Mutating a minibinder against Providencia HdeA

The target was the acid stress chaperone HdeA from Providencia: MKKYFVIGAVITSLASMSAMAADKKDEAKPVAEWTCEEFLAIDDNFYPTAVGVGELLTKKDKVEDAVLDVDGIQTITPLVIDACKKDTKANFVEQVKKAKQ

The starting minibinder had this sequence: MSKKDKAEEILDEFKKEMEALIPEAIARLMEAEDDDELEKLLKKFKKEFKKILEELEKEADEEDDEEVKKFKKTFKMLMPLLQDLVDYKKES

Co-folded model of the target and the binder:
């Protein structure tokens, strides 16, 4: 088994891809397009991260202190997880929006 | 040989790297004060995420392990998260 993390050369050859995709993400969807199934598929250590960004997107008018919403994120994260488990085809950001209310 | 034991060891190392990298990336992006710094940090972290994903695929691509697949999906989803955060912050 090789546990080498020698990756510089490979990344360099992919630099030409970066030039082609100047304004577009690789196949990645905007967070607003995520389904609950996609959200639940990430590692659970990162659920608060995803919920935090999703919550920022629901607060389009008021970014005023995403830092201030850290406690809110921790409060709603389990609610979003539970809601998404009940309806995996639902839109993720919509579930975050509902959990805030 | 136990494929699950090997995959878990490799995955645990990448999990630790990602667990350290992602909160730091978000904190640095939240602390950035101008658009140039935001774009530099975003580009840096996207490159680091791609590196981690490519190393994971080298180490475990023949395993087809569910947990490796989960982390590959996690990385692919987290790159757009950072982009969306940067876009959101620049709008405000």
């Amino acid at each position: 088994m090789k546990k080498y993390f020698v990756i510089g050369a490979v990344i360099t050859s992919l630099a030409s891809m970066s030039a082609m995709a100047a304004d577009k993400k690789d196949e990645a969807k905007p967070v607003a397009e995520w389904t609950c199934e996609e959200f639940l598929a990430i590692d659970d250590n990162f659920y608060p991260t995803a919920v935090g960004v999703g919550e920022l997107l629901t607060k389009k008018d008021k970014v005023e202190d995403a830092v201030l919403d850290v406690d809110g994120i921790q409060t709603i994260t389990p609610l979003v997880i539970d809601a998404c488990k009940k309806d995996t085809k639902a839109n993720f950001v919509e579930q975050v929006k509902k959990a805030k209310q | 040989m136990s494929k699950k034991d090997k995959a878990e060891e490799i995955l645990d190392e990448f999990k630790k790297e990602m667990e350290a990298l992602i909160p730091e990336a978000i904190a640095r992006l939240m602390e950035a004060e101008d658009d140039d710094e935001l774009e530099k940090l975003l580009k840096k972290f996207k490159k680091e995420f791609k590196k981690i994903l490519e190393e994971l695929e080298k180490e475990a691509d023949e395993e087809d392990d569910e947990e490796v697949k989960k982390f590959k999906k996690t990385f692919k989803m987290l790159m757009p998260l950072l982009q969306d955060l940067v876009d959101y912050k620049k709008e405000s």

All structures and outcomes described here are computed predictions, and none was measured in the laboratory.

The first variant changed E to L at position 19, E to N at 54, K to M at 58 and K to P at 70. Predicted binding was reduced, and no reliable pose emerged. Binder E19 had hydrogen-bonded to target N45, which leucine's side chain cannot do. Binder K70 had rested against target I42 and D43, and proline there may have distorted the third helix. The starting design remained the incumbent, the best so far.

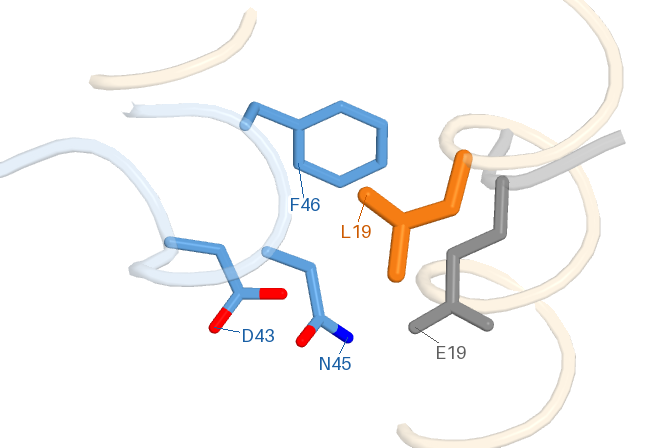
E to L at position 19, overlaid on the earlier pose near target D43, N45 and F46, with the old side chain gray, the new one orange and target residues blue. The close-ups each come from a single predicted structure, whose polar contacts are dashed; some don't hold up in repeat predictions, and the text doesn't count them.

Changing E to H at position 9 and K to V at 51 was predicted to be neutral, so neither was kept. Position 9 made no lasting contact in either form. In a shifted pose, binder position 51 traded target I11 for L14, one hydrophobic partner for another.

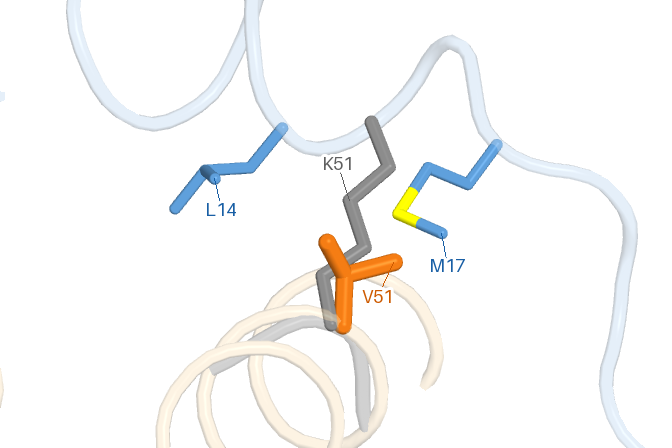
K to V at position 51 near target L14 and M17, with the old binder overlaid on the new pose.

Next came K to H at position 50 and T to I at 74, which lowered predicted affinity and left the pose uncertain. Binder K50 had no stable partner, but T74 had touched target I42 and F46 and hydrogen-bonded to the D43 backbone. Isoleucine is bulkier and lacks threonine's hydroxyl, making it the likelier cause.

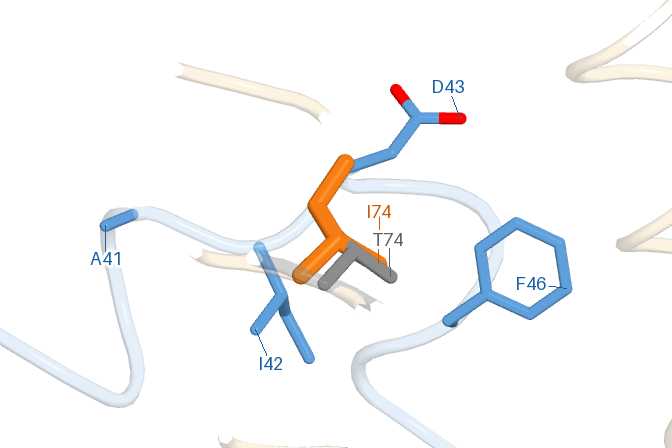
T to I at position 74, overlaid on the earlier pose near target I42, D43 and F46.

With E to Y at position 13 and E to Q at 54, predicted binding was essentially unchanged. The pose moved, but neither position engaged the target before or after, and the incumbent stayed.

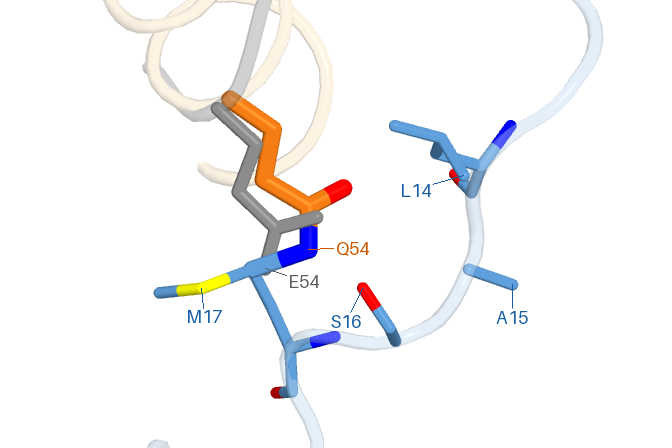
E to Q at position 54 near target L14 to M17, with the old binder overlaid on the new pose.

A variant with I to F at position 22 and K to W at 58 was predicted to bind about as well as the incumbent and was not adopted. Binder I22 had reached target F46 and T49, whereas phenylalanine, in an altered pose, met only T49. Tryptophan found no steady partner.

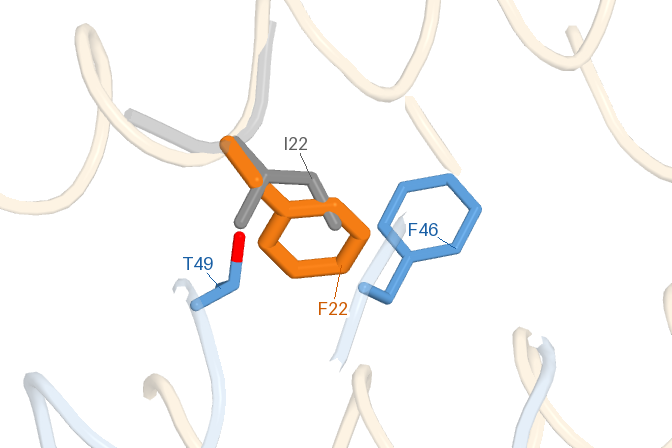
I to F at position 22 near target F46 and T49, with the old binder overlaid on the new pose.

K to R at position 51 and E to Q at 55 left predicted affinity much the same, and both were set aside. As the pose shifted, binder position 51 lost target I11 and position 55 lost a faint contact with V6. These contacts near the target's N-terminus appeared dispensable.

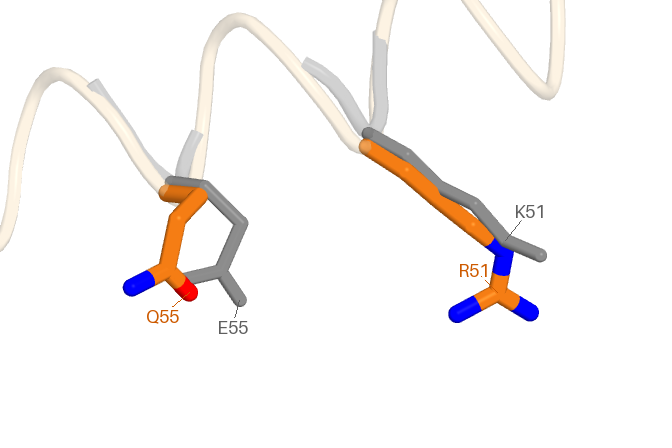
K to R at position 51 and E to Q at 55, with the old binder overlaid on the new pose and no target residue close enough to draw.

Mutating K to L at position 47 and K to M at 70 gave a poorer predicted binder with no dependable pose. Binder K47 had only grazed target I11, but K70 had lain beside the acidic target D43. Methionine is similarly long but uncharged, so a favorable attraction may have been lost.

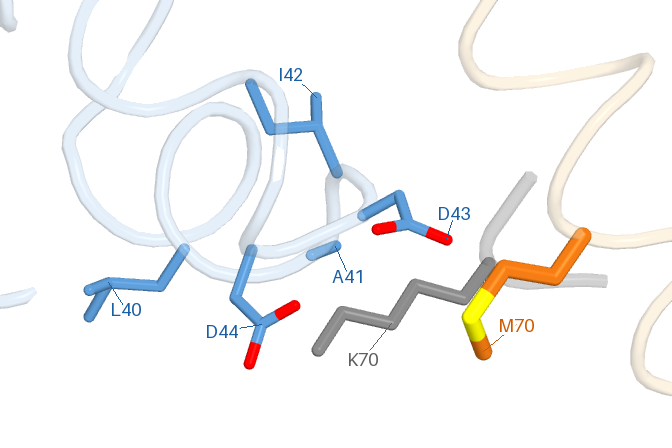
K to M at position 70 beside target L40 to D44.

The combination of K to I at position 73 and L to M at 81 improved predicted binding and became the incumbent. In a shifted pose, binder I73 settled against target A41, which lysine had only brushed. Binder M81 kept target V31 and V53 but lost A50. Either a better hydrophobic match at A41 or methionine's flexibility could have helped.

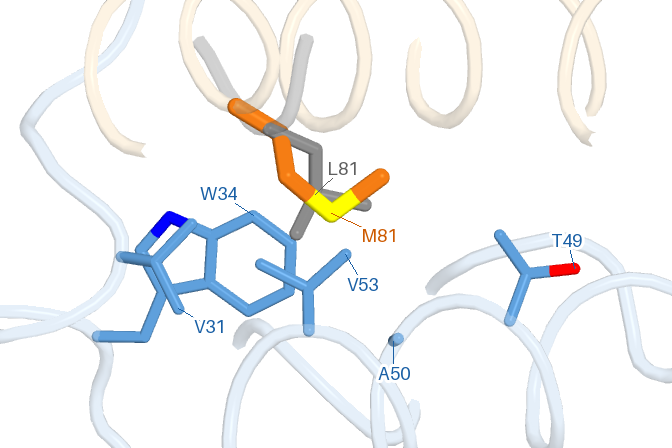
L to M at position 81 among target V31, W34, T49, A50 and V53.

The next variant carried M to L at position 30, K to R at 70, P to E at 80 and Y to K at 88. It was predicted to be beneficial, and all four mutations were carried forward. Binder R70 retained target I42 and D43 while adding hydrogen bonds to Y47 and the backbone of L40 and I42, as suits arginine's multiple donors. Binder L30 met target V63 and V67. Binder E80 stayed against target A28, and removing proline may have steadied the helix. Binder K88 touched less than tyrosine had, but kept target L57 and the hydrogen bond to the K59 backbone. No single mutation could be credited.

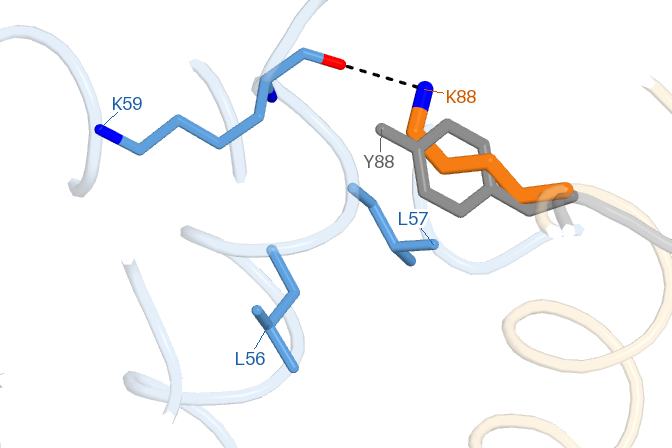
Y to K at position 88 near target L56, L57 and K59, with the old binder overlaid on the new pose.

Predicted affinity was much lower with K to M at position 44, T to Y at 74, L to W at 85 and K to Q at 88, and no credible pose was found. Binder T74 had fitted against target I42, D43 and F46, and L85 against V53 and L56. Large rings may have crowded both sites, and tyrosine probably could not reproduce threonine's hydrogen bond.

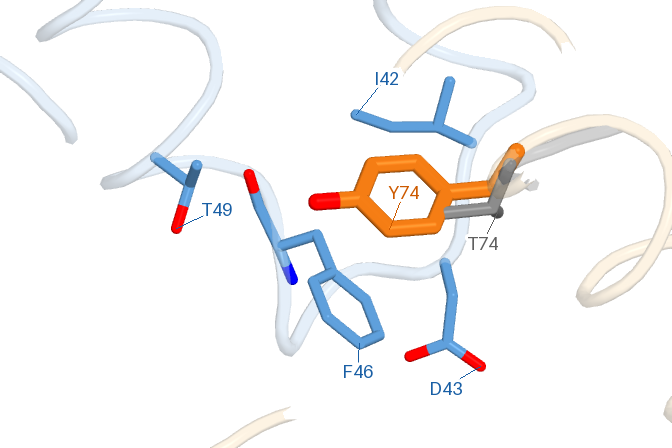
T to Y at position 74, overlaid on the earlier pose near target I42, D43, F46 and T49.

Together, E to K at position 17, E to D at 19, R to M at 70 and L to M at 78 were predicted to be deleterious. Binder M70 lost arginine's hydrogen bonds and touched only target D43. The shorter binder D19 lost target N45, and both it and M78 made only glancing contact with F46. Looser packing around that ring plausibly added to the cost.

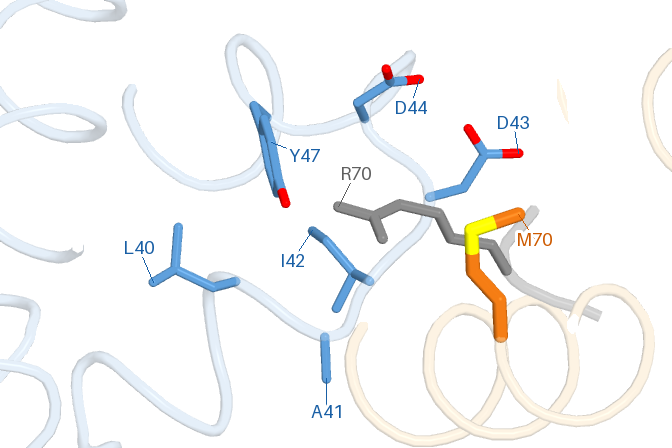
R to M at position 70 near target L40 to D44 and Y47.

Replacing E with M at position 19 and K with F at 88 made little difference to predicted binding, so the incumbent stood. Binder M19 preserved the contacts with target N45 and F46. Binder F88 spread across target L57, K59, K60 and V63 but lost the backbone hydrogen bond, which may have offset the broader packing.

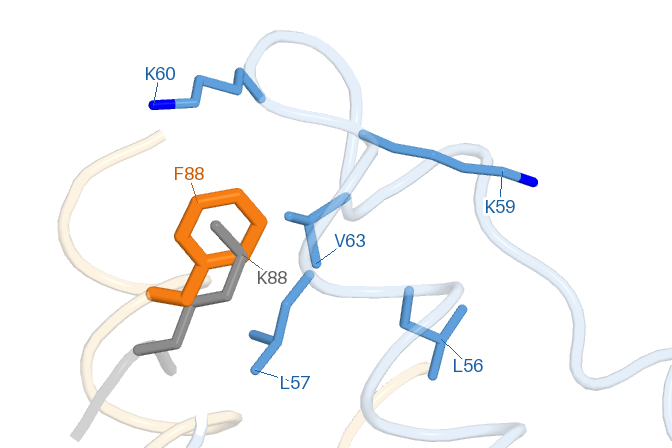
K to F at position 88 near target L56, L57, K59, K60 and V63.

Pairing E to M at position 19 with D to S at 84 was expected to enhance affinity, and this variant took over as incumbent. Binder M19 again lay against target N45 and F46. Binder S84 gave up target L57 but kept the hydrogen bond to the V31 backbone, perhaps benefiting from carrying no charge beside hydrophobic residues. In the adjusted pose, binder M81 reached target T49 and R70 formed a salt bridge with target D44, though that bridge had also appeared in the preceding variant.

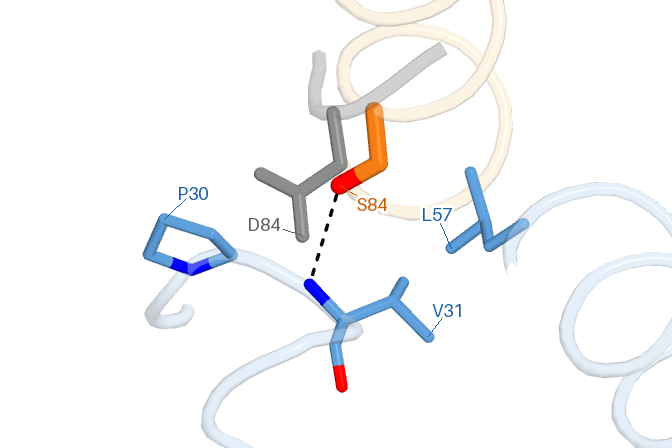
D to S at position 84 near target P30, V31 and L57.

A variant combining L to M at position 30, K to S at 58, R to W at 70 and S to Y at 84 was a far poorer predicted binder, with an unresolved pose. Tryptophan could not supply binder R70's charge or its array of hydrogen bonds. Tyrosine may have been too large for the space binder S84 occupied beside target V31.

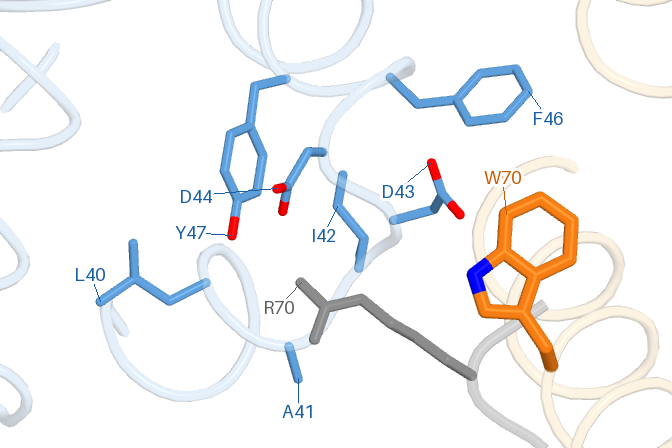
R to W at position 70, overlaid on the earlier pose near target I42, D43, D44 and Y47.

E to Q at position 17, E to R at 55, E to Q at 80 and S to M at 84 sharply reduced predicted binding and gave no trustworthy pose. Binder E80 had lain along target A28, K29 and P30, where its negative charge may have complemented the lysine. Methionine at 84 added bulk and removed the hydroxyl next to the target V31 backbone.

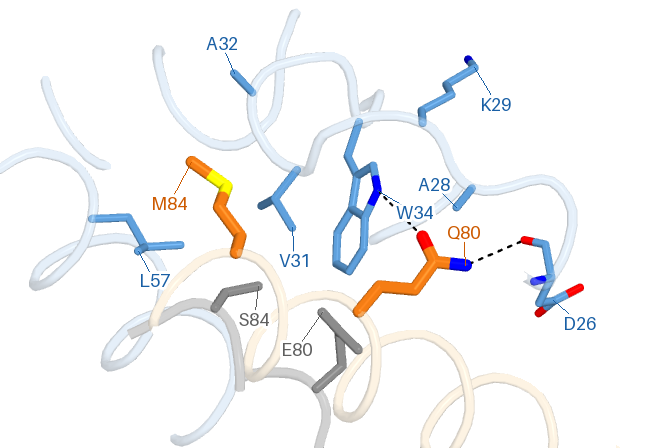
E to Q at position 80 and S to M at 84 near target A28, K29, V31, W34 and L57.

Changing F to V at position 14, E to L at 17, M to K at 18 and E to W at 54 was expected to reduce affinity. Binder positions 14 and 17 both lost target Y4. Binder K18 still touched target F46 and also reached N45, but brought a charge to a hydrophobic contact. The pose moved, and binder K15 lost its salt bridge with target D43.

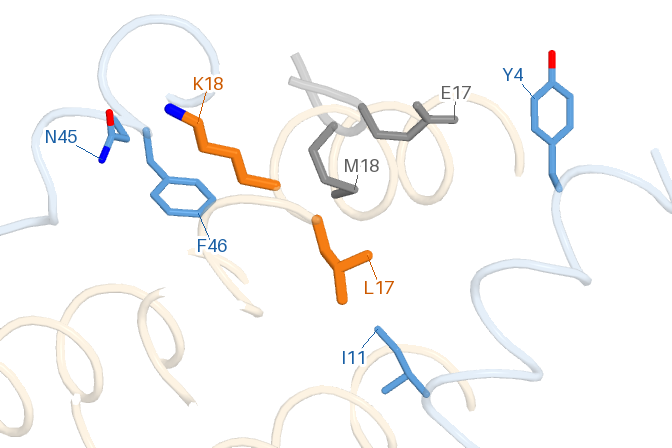
M to K at position 18 and E to L at 17 near target Y4, I11, N45 and F46.

With K to P at position 15 and R to K at 70, predicted affinity was lower. Binder P15 touched target F46 but could not form the D43 salt bridge, and may have disturbed the first helix. Binder K70 kept only target D43, losing arginine's hydrogen bonds and the D44 salt bridge despite having the same charge.

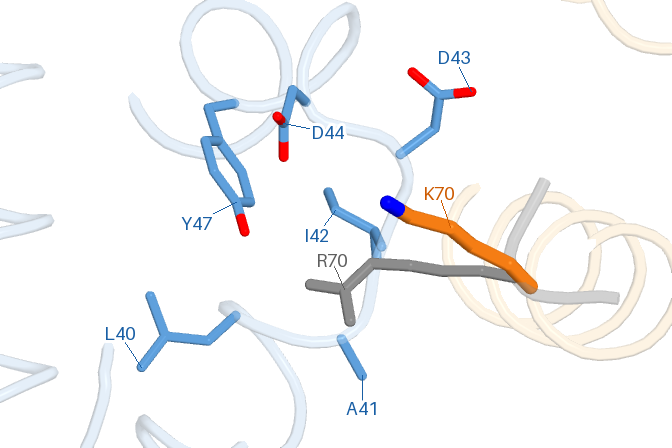
R to K at position 70 near target L40 to D44 and Y47.

The mutations F to E at position 14, E to Q at 59, M to G at 77 and L to T at 85 were predicted to be strongly deleterious, leaving no convincing pose. Binder F14 had touched target Y4, M77 had covered W34, E38 and I42, and L85 had met L56. The replacements stripped away hydrophobic surface, and glycine also tends to destabilize helices.

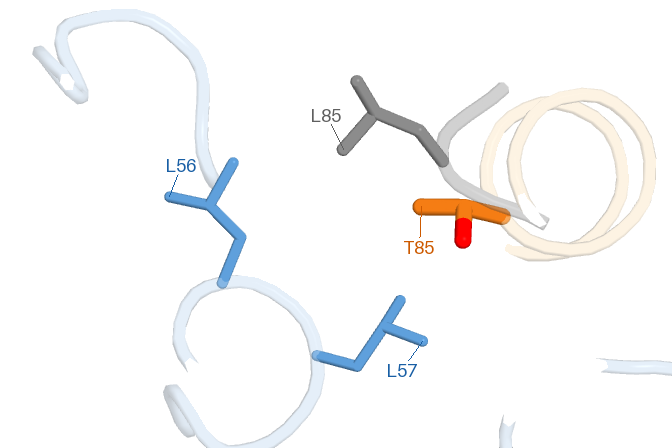
L to T at position 85, overlaid on the earlier pose near target L56 and L57.

Predicted binding was improved by D to N at position 12, P to M at 23, M to A at 77 and S to N at 92, and all four were kept. Binder A77 retained only target W34, while N92 gained target K62. In the shifted pose, binder I22, I73 and S84 picked up target T49, A41 and L57, respectively. Positions 12 and 23 made no stable contacts. Alanine favors helices, unlike glycine, and may have allowed a closer approach, but its contribution was not isolated.

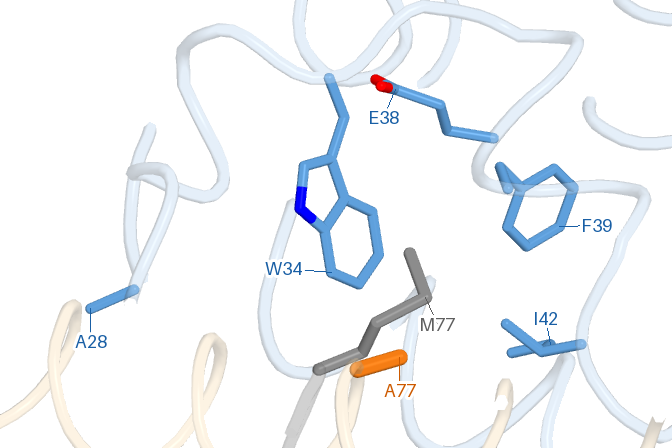
M to A at position 77 near target A28, W34, E38, F39 and I42.

This variant was the best overall, with a confidently modelled interface and far better predicted binding than the starting design: MSKKDKAEEILNEFKKEMMALIMEAIARLLEAEDDDELEKLLKKFKKEFKKILEELEKEADEEDDEEVKRFKITFKALMEMLQSLVDKKKEN

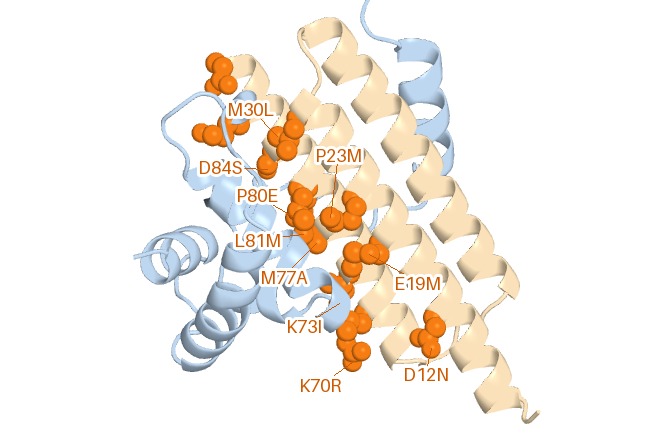
The final complex, with the target pale blue, the binder pale orange and side chains that differ from the start as orange spheres.

The predictions favored a binder that covered two hydrophobic areas of HdeA, mainly with its first and third helices. Binder M18, M19, I22 and L78 gathered around target F46, with I73 on target A41. Binder A77, M81 and L85 covered the surface formed by target V31, W34, A50, V53 and L56, joined by L30. Nonpolar side chains of moderate size suited these sites, with alanine sufficient at 77.

Among polar residues, the predictions favored lysine at binder position 15 and arginine at 70 beside target D43, although arginine's hydrogen bonds did not persist in the final model. Small hydroxyl-bearing residues at binder positions 74 and 84 bonded to the backbone of target D43 and V31. Binder E80 bonded to target W34 and the K29 backbone, and K88 to the K59 backbone.

Since mutations were always made together, the cautions are inferences. The predictions disfavored larger residues at binder positions 74 and 84, tryptophan or threonine at 85, lysine at 18, loss of the positive charge at 70, and new prolines or glycines in the contacting helices. Mutations at positions that made little or no contact generally offered no clear gain.